Designing a minibinder against a Streptomyces DsbA family protein

This site on a DsbA family protein from Streptomyces poses a problem of mixed chemistry. Its helices and loops place greasy side chains beside charged ones and exposed backbone, so a binder must cover nonpolar surface without stranding polar groups away from water. All structures and binding effects here are computational predictions, with no experimental measurements behind them.

Target sequence: MNDSPVRTDAVVLDVWCELQCPDCRSALDDLRALRERYGDRLELRLRHFPLEKHRHSFAAAQAAEEALEQGKGWEYVEAVLGRVEELDRGGEPFLVQVAGELGLDAEEFDTALVDGRHILIVDADQAEGKAIGVTGTPTYVVGGERLDGGKSQEGLRERVQEIADRLLAAPE

Starting binder, 80 residues: MEELKKEILEEIKDFFRKAYGNEFPNSQLQNIVEYHDEYFIRKVLEAKTEEELEKVVERFKRGAENIIAALALRYLRKKR

Backbone model:
Amino acid sequence: MNDSPVRTDAVVLDVWCELQCPDCRSALDDLRALRERYGDRLELRLRHFPLEKHRHSFAAAQAAEEALEQGKGWEYVEAVLGRVEELDRGGEPFLVQVAGELGLDAEEFDTALVDGRHILIVDADQAEGKAIGVTGTPTYVVGGERLDGGKSQEGLRERVQEIADRLLAAPE
Amino acid sequence: MEELKKEILEEIKDFFRKAYGNEFPNSQLQNIVEYHDEYFIRKVLEAKTEEELEKVVERFKRGAENIIAALALRYLRKKR
């Protein structure tokens, strides 16, 4: 999941994430800081990695794709992650509630959660994550380096910045 | 109207049991299907006209096609 890039020299940051994960919630400040620091020179891509132990994580990934299609992908992800405990208790009805709070088309959102239109995108992300060795969330990939944030977020933003700065400063 | 609703509810419940319950259990897709069943059962019961009920059935069919496609792809990946 991502906005379309408008810069050919943007650094791509992939983040394998899922919306019932408290560690992904803890990463939000760092992700926001990275977006503010680099602007359109960083393409931040959310890659879906719903963990099987979390009952609603697959449905939440579908919800994030629908919110992106309706133009508020990252706003939706931030809103749901900020309220992980409510997702744990409320499930899919909570996912629709958040869409309505953001002014999205709640009726179309309801339909998107049940008609499977985003299942294959979520499946493809999860399969790719497994293939490259992702075992938990969040996991960052930038400049060919995989950084595991599932145990500790300490130093991860700084490492991402170090890699991004190097790539953006690369001479012709 | 009520007899039509009863027939549709039975078909919804039978359809997904045949599509996934016997060969390819998956806890994440099972949760999606359980919510899907609850959603369409509710929409059938809420429908007040045959026109509304026809729209519910059309949406159910579209969703069923996508879910079946996803089940088939997961099955093929697991056989690899």
């Amino acid at each position: 999941m991502n906005d379309s890039p408008v810069r050919t020299d943007a650094v791509v940051l992939d983040v394998w994430c899922e919306l019932q994960c408290p560690d992904c919630r803890s990463a939000l400040d760092d992700l926001r800081a990275l977006r503010e620091r680099y602007g359109d020179r960083l393409e931040l891509r959310l890659r879906h990695f719903p963990l099987e132990k979390h009952r609603h994580s697959f449905a939440a990934a579908q919800a994030a794709e629908e919110a992106l299609e309706q133009g508020k992908g990252w706003e939706y992800v931030e809103a749901v992650l900020g309220r992980v405990e409510e997702l744990d208790r409320g499930g899919e009805p909570f996912l629709v509630q958040v869409a309505g709070e953001l002014g999205l088309d709640a009726e179309e959102f309801d339909t998107a959660l049940v008609d499977g239109r985003h299942i294959l995108i979520v499946d493809a992300d999860q399969a790719e994550g497994k293939a490259i060795g992702v075992t938990g969330t969040p996991t960052y990939v930038v400049g060919g380096e995989r950084l595991d944030g599932g145990k500790s977020q300490e130093g991860l933003r700084e490492r991402v910045q170090e890699i991004a700065d190097r790539l953006l400063a690369a001479p012709e | 109207m009520e007899e039509l609703k009863k027939e549709i509810l039975e078909e919804i419940k039978d359809f997904f049991r045949k599509a996934y319950g016997n060969e390819f259990p998956n806890s994440q897709l099972q949760n999606i299907v359980e919510y899907h069943d609850e959603y369409f059962i509710r929409k059938v019961l809420e429908a007040k006209t045959e026109e509304e009920l026809e729209k519910v059935v059309e949406r159910f069919k579209r969703g069923a096609e996508n879910i079946i496609a996803a089940l088939a792809l997961r099955y093929l990946r697991k056989k690899r």

The binder faces the target with its second and third helices. Each round mutates the baseline, meaning the best design so far.

Round 1 tries Y35F/N66E. Binder Tyr35 rests against target Glu92 and Val114, while binder Asn66 hydrogen-bonds to the target's Asp115 backbone and touches Gly116. Against the baseline, predicted binding is weaker. The variant has no reliable pose, so its contacts are unknown. Placing a carboxylate near target Asp115 may be costly, though the missing tyrosine hydroxyl could also matter.

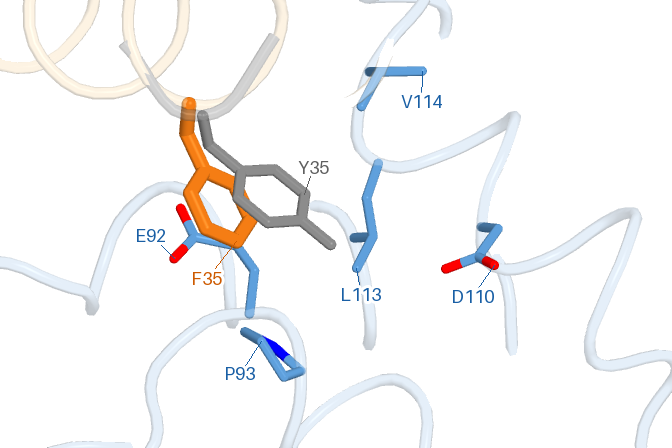
Y35F laid onto the earlier pose near target Glu92, Asp110 and Val114, with the old side chain gray, the new one orange and target residues blue. Dashes in these pictures mark polar contacts in a single prediction; the text goes by what most predictions agree on, which may be fewer bonds.

Round 2 tests Q28D/N66D, changing Asn66 along with binder Gln28, which hydrogen-bonds to target Ser57 and the Pro50 and Leu51 backbone and lies against Glu52 and Phe58. The predicted outcome is a loss of binding. Again the pose is uncertain. Both mutations replace an amide that can donate hydrogen bonds with an acid that normally cannot, each near an acidic target residue.

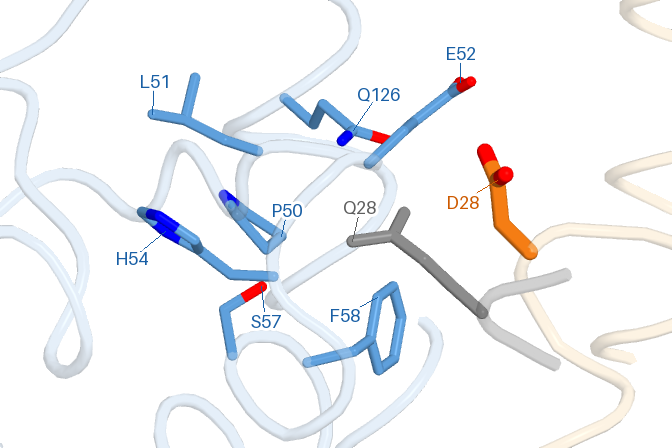
Q28D laid onto the earlier pose, among target Pro50, Leu51, Glu52, Ser57 and Phe58.

Round 3 brings L29N/N31A/E34Y/R74K. Binder Leu29 has no steady contact, Asn31 hydrogen-bonds to target Arg55, Glu34 forms a salt bridge with that arginine, and Arg74 forms one with target Asp123. The variant's predicted affinity comes out behind. No dependable pose emerges. Removing the polar partners of Arg55 is a plausible cause, but no mutation is isolated.

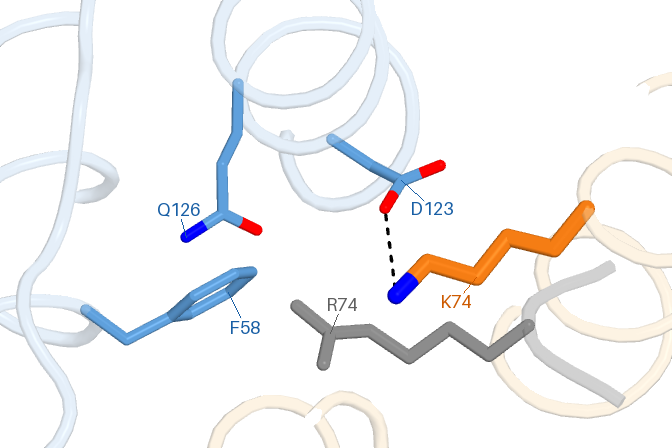
R74K with target Phe58, Asp123 and Gln126.

In round 4 the change is R59H/R74H, replacing binder Arg59, which hydrogen-bonds to target Thr111, and Arg74, the partner of target Asp123. Predicted binding shows no real change. His59 touches Thr111 and hydrogen-bonds to target Asp115, while His74 hydrogen-bonds to Asp123. These substitute bonds may be enough to make the arginines dispensable.

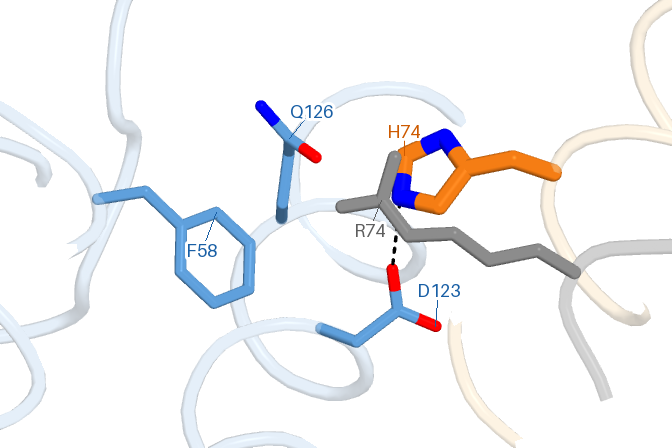
R74H with target Phe58, Asp123 and Gln126.

Round 5 combines Q28L/N31D/I32V/H36L. Binder Gln28 and Asn31 bond to the target loop spanning Pro50 to Arg55, Ile32 sits on target Phe58, and His36 grazes target Val114. When the variant is modeled, the complex is strongly destabilized. It has no trustworthy pose. Losing donors to the loop while shrinking the side chain on Phe58 may remove too much support at once.

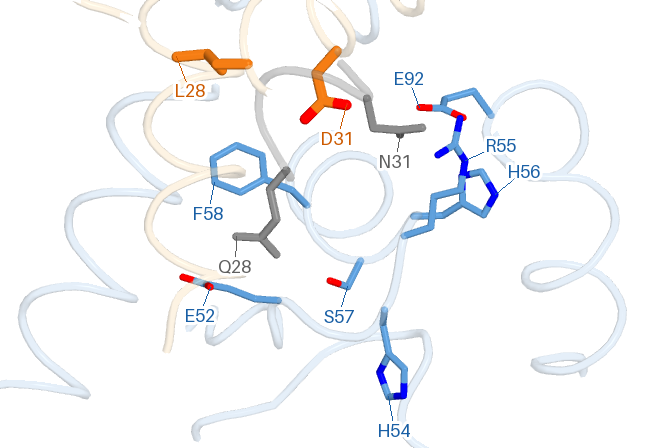
Q28L/N31D laid onto the earlier pose near target Glu52, Arg55, Ser57 and Phe58.

Round 6 tests I32Y at the binder isoleucine resting on target Phe58. Introducing it increases predicted affinity, and it enters the baseline. Tyr32 lies against target Val114 and Ile119 and hydrogen-bonds to the backbone of Val114 and Gly116. Tyrosine probably suits this spot because its ring covers nonpolar surface while its hydroxyl reaches backbone beyond isoleucine's range.

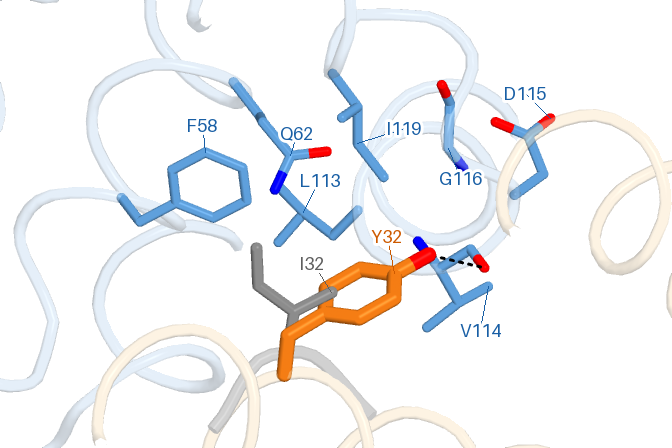
I32Y among target Phe58, Val114, Gly116 and Ile119.

Round 7 pairs R59K/G63A. Binder Arg59 bonds to target Thr111, and Gly63 only brushes target Asp115. Relative to the baseline, predicted binding is much stronger, and both mutations are kept. Lys59 lies on target Thr111 and Val114, and Ala63 settles against Asp115. Elsewhere, binder Leu29 reaches target Phe58 and binder His36 bonds to target Glu92. The alanine methyl may fill a small gap and steady the helix, though this round cannot separate the mutations.

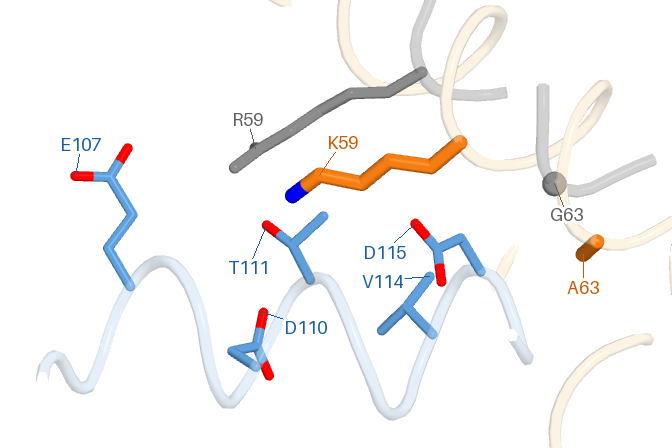
R59K/G63A with target Thr111, Val114 and Asp115.

Round 8 tries S27G/I67V. Binder Ser27 and Ile67 make only glancing contact with target Glu52 and Ile119, respectively. The outcome is a predicted loss of binding. The new residues keep those faint contacts, which explains little. Binder Tyr32 loses its hold on target Gln62 and the Leu113 backbone while bonding to the Val114 backbone, so the cost may be indirect, perhaps through a more flexible helix.

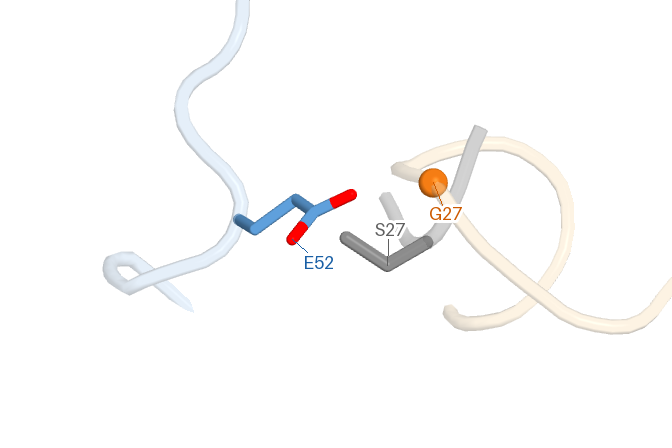
S27G beside target Glu52.

Round 9 tests H36L/R74F. Binder His36 hydrogen-bonds to target Glu92, while Arg74 by now has no steady target contact. The variant comes out ahead in predicted affinity and becomes the baseline. Leu36 packs against target Val114, and Phe74 makes no lasting contact. Trading an exposed hydrogen bond for nonpolar packing may explain the gain, although Phe74 could act indirectly.

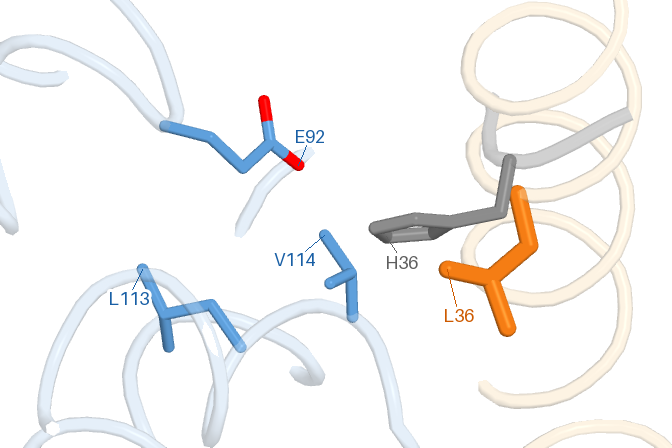
H36L with target Glu92, Leu113 and Val114.

In round 10 the mutation is A70L, at a binder alanine that scarcely reaches target Ile119 and Leu120. The predicted result is no change in binding, so the baseline stands. Leu70 does meet Ile119, but binder Leu29 leaves target Phe58 and binder Asn26 loses its bond to target Gln126. Gains and losses may cancel.

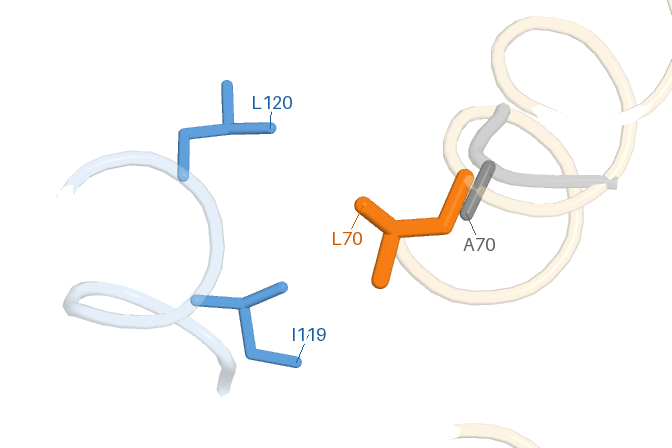
A70L near target Ile119 and Leu120, with the old binder laid onto the new pose.

Round 11 tries L73I, where binder Leu73 rests on target Leu120. In the model, the stability of the complex is essentially unaffected, and the mutation is set aside. Ile73 makes the same contact, suggesting that either branched shape serves.

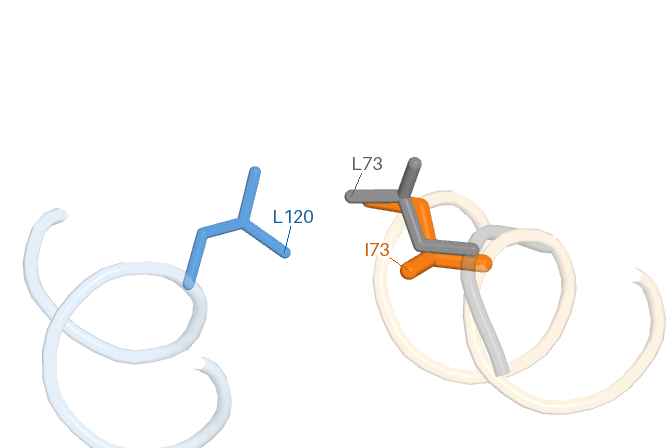
L73I beside target Leu120.

Round 12 tests K59R, restoring arginine where binder Lys59 touches target Thr111. Introducing it leaves predicted affinity about the same, and lysine stays. Arg59 adds a hydrogen bond to Thr111 and a salt bridge to target Asp110, which may merely repay the cost of shedding water. This points to Ala63 as the likelier source of the round 7 gain, although the baseline has since changed.

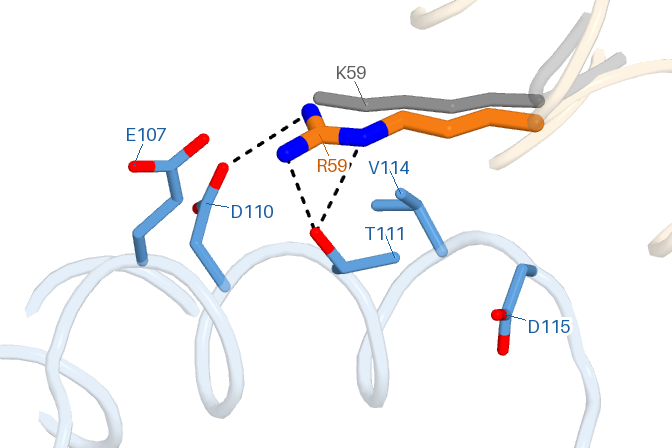
K59R with target Asp110, Thr111 and Asp115.

Round 13 brings R62Y/A63R. Binder Arg62 forms a salt bridge with target Asp115 while sitting near the like-charged Arg117, and binder Ala63 also touches Asp115. Compared with the baseline, predicted binding is much weaker. No convincing pose is found. The original salt bridge is necessarily gone, and arginine may be too bulky for the close approach at position 63.

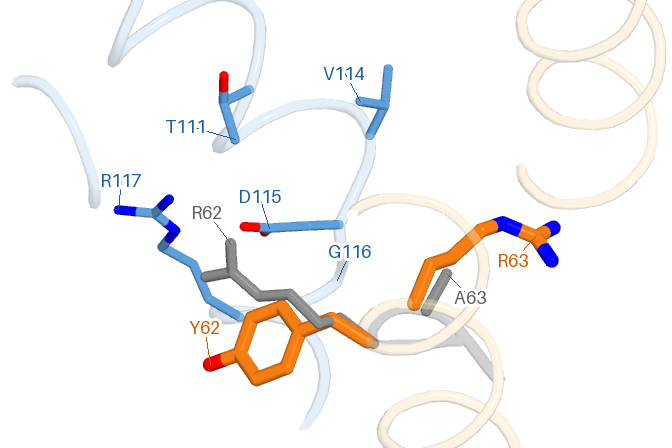
R62Y/A63R with target Asp115, Gly116 and Arg117.

Round 14 combines P25N/Q28K/Y32M/A70V. Binder Pro25 skims target Asp123 and Lys130, Gln28 lies along the target's Pro50 loop, and Ala70 grazes target Ile119 and Leu120. Binder Tyr32 now contacts target Phe58 and Ile119 and hydrogen-bonds to Gln62 and the Leu113 backbone. The predicted outcome is a loss of binding. Asn25 has no steady contact, Lys28 turns to target Asp123 and Gln126, and Val70 packs on Ile119, Leu120 and Asp123. Met32 keeps the nonpolar contacts but not the hydrogen bonds, a loss that may, with the departure from Pro50, outweigh the additions.

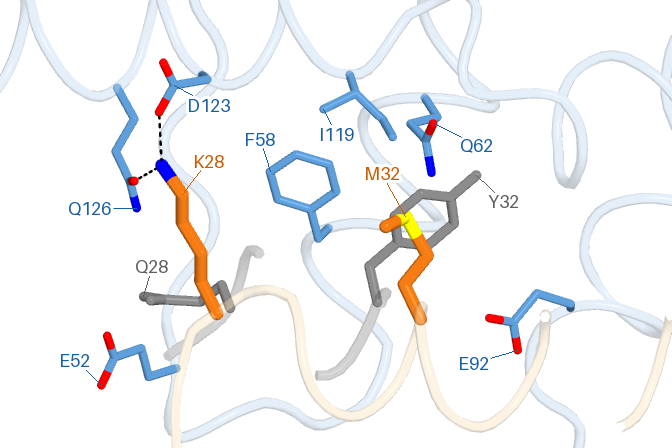
Q28K/Y32M with target Phe58, Gln62, Ile119, Asp123 and Gln126.

Round 15 tries Y32Q/I67F, replacing that same binder tyrosine and Ile67, which barely reaches target Ile119. Predicted affinity comes out far behind the baseline. Gln32 keeps the bonds to target Gln62 and Leu113 but loses the packing on Phe58 and Ile119, while Phe67 remains peripheral. Together with round 14, this suggests that position 32 needs both ring and hydroxyl, though neither round changes it alone.

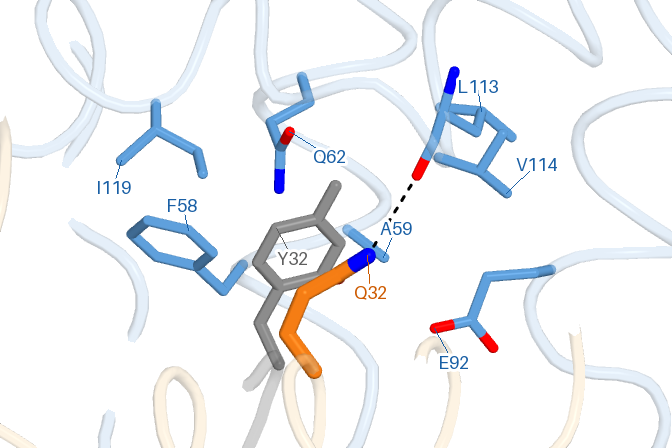
Y32Q with target Phe58, Gln62, Leu113 and Ile119.

In round 16 the change is Q28L/F40Y/A70L/L73I. Binder Gln28 bonds to the target's Pro50 backbone, Phe40 touches target Val114, Ala70 grazes target Ile119 and Leu120, and Leu73 rests on Leu120. The prediction is an improvement, and all are carried forward. Leu28 packs against target Pro50, Leu51, Glu52 and Phe58, and Tyr40 hydrogen-bonds to the Val114 backbone. Leu70 covers target Ile119, Leu120 and Asp123, while Ile73 stays on Leu120. Since A70L and L73I are each neutral alone, the gain probably involves Leu28, Tyr40 or the combination. The loss in round 5, which also included Q28L, evidently depended on its other mutations or its earlier background.

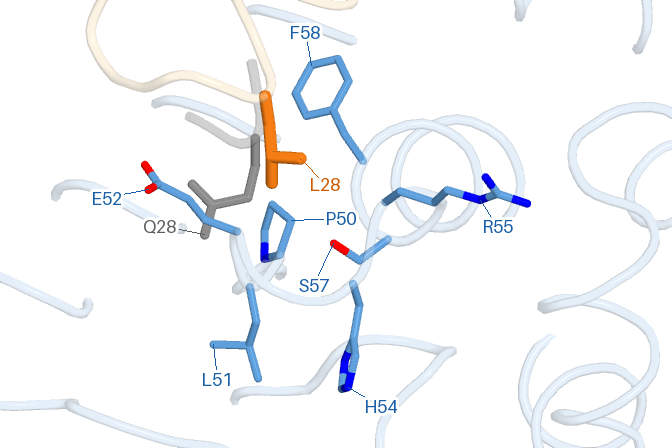
Q28L with target Pro50, Leu51, Glu52 and Phe58.

Round 17 tests A63Y/N66H/I67W/R77V. Binder Ala63 sits against target Asp115, Asn66 bonds to the target's Asp115 and Gly116 backbone, Ile67 grazes target Ile119, and Arg77 forms a salt bridge with target Asp123. Once modeled, the complex is strongly destabilized. Tyr63 keeps Asp115 and adds Ile119, but His66 loses the Gly116 bond, and neither Trp67 nor Val77 holds a steady contact. The lost polar links are likely contributors, and the added bulk may also hinder the fit.

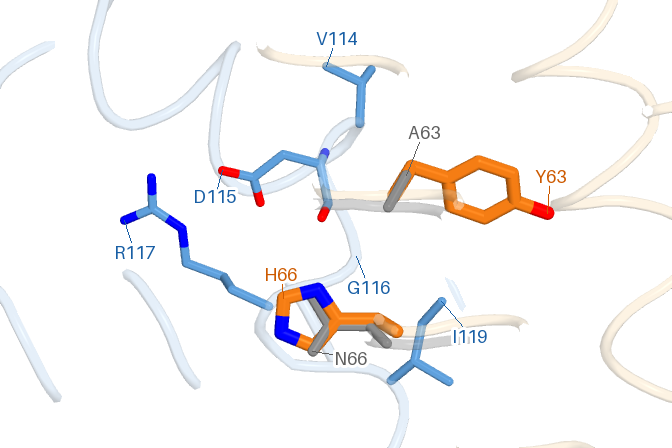
A63Y/N66H with target Asp115, Gly116, Arg117 and Ile119.

The best design is the round 16 variant, which carries Q28L/I32Y/H36L/F40Y/R59K/G63A/A70L/L73I/R74F. It is predicted to bind far better than the starting binder, with a confidently modeled interface.

Final binder: MEELKKEILEEIKDFFRKAYGNEFPNSLLQNYVEYLDEYYIRKVLEAKTEEELEKVVEKFKRAAENIIALLAIFYLRKKR

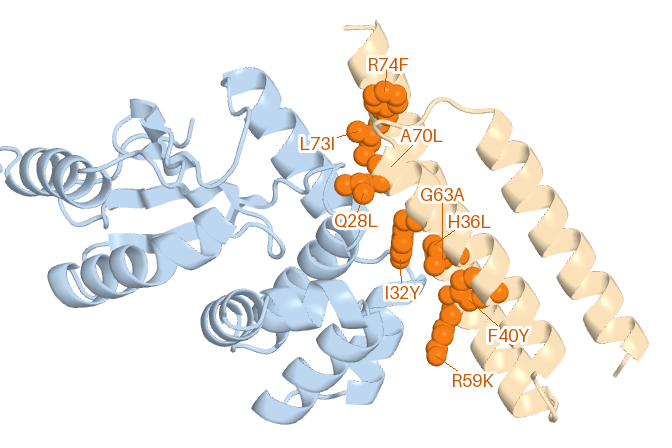
The final complex, with the target pale blue, the binder pale orange and side chains that differ from the start as orange spheres.

The predictions favor a binder that covers the target's nonpolar surface while hydrogen-bonding to the backbone from Leu113 to Gly116. Tyrosine at binder position 32 has the clearest support, spanning target Phe58 and Ile119 while bonding to Gln62 and Leu113. Around it, the best design places leucines at 28 and 29 on Phe58, Leu36 and Tyr40 at Val114, and branched nonpolar residues at 70 and 73 on Leu120, though their individual benefits are unproven.

The predictions also favor a small alanine at binder position 63, an amide at 66, and arginines at 62 and 77 facing target Asp115 and Asp123. Position 59 tolerates lysine, arginine or histidine, and an extra salt bridge there brings no predicted gain. Best avoided, on the evidence of combined mutations, are charges at 28, acids at 66, bulk at 63 or 67, glycine at 27, and any replacement of Tyr32 that keeps only its packing or only its hydrogen bonds.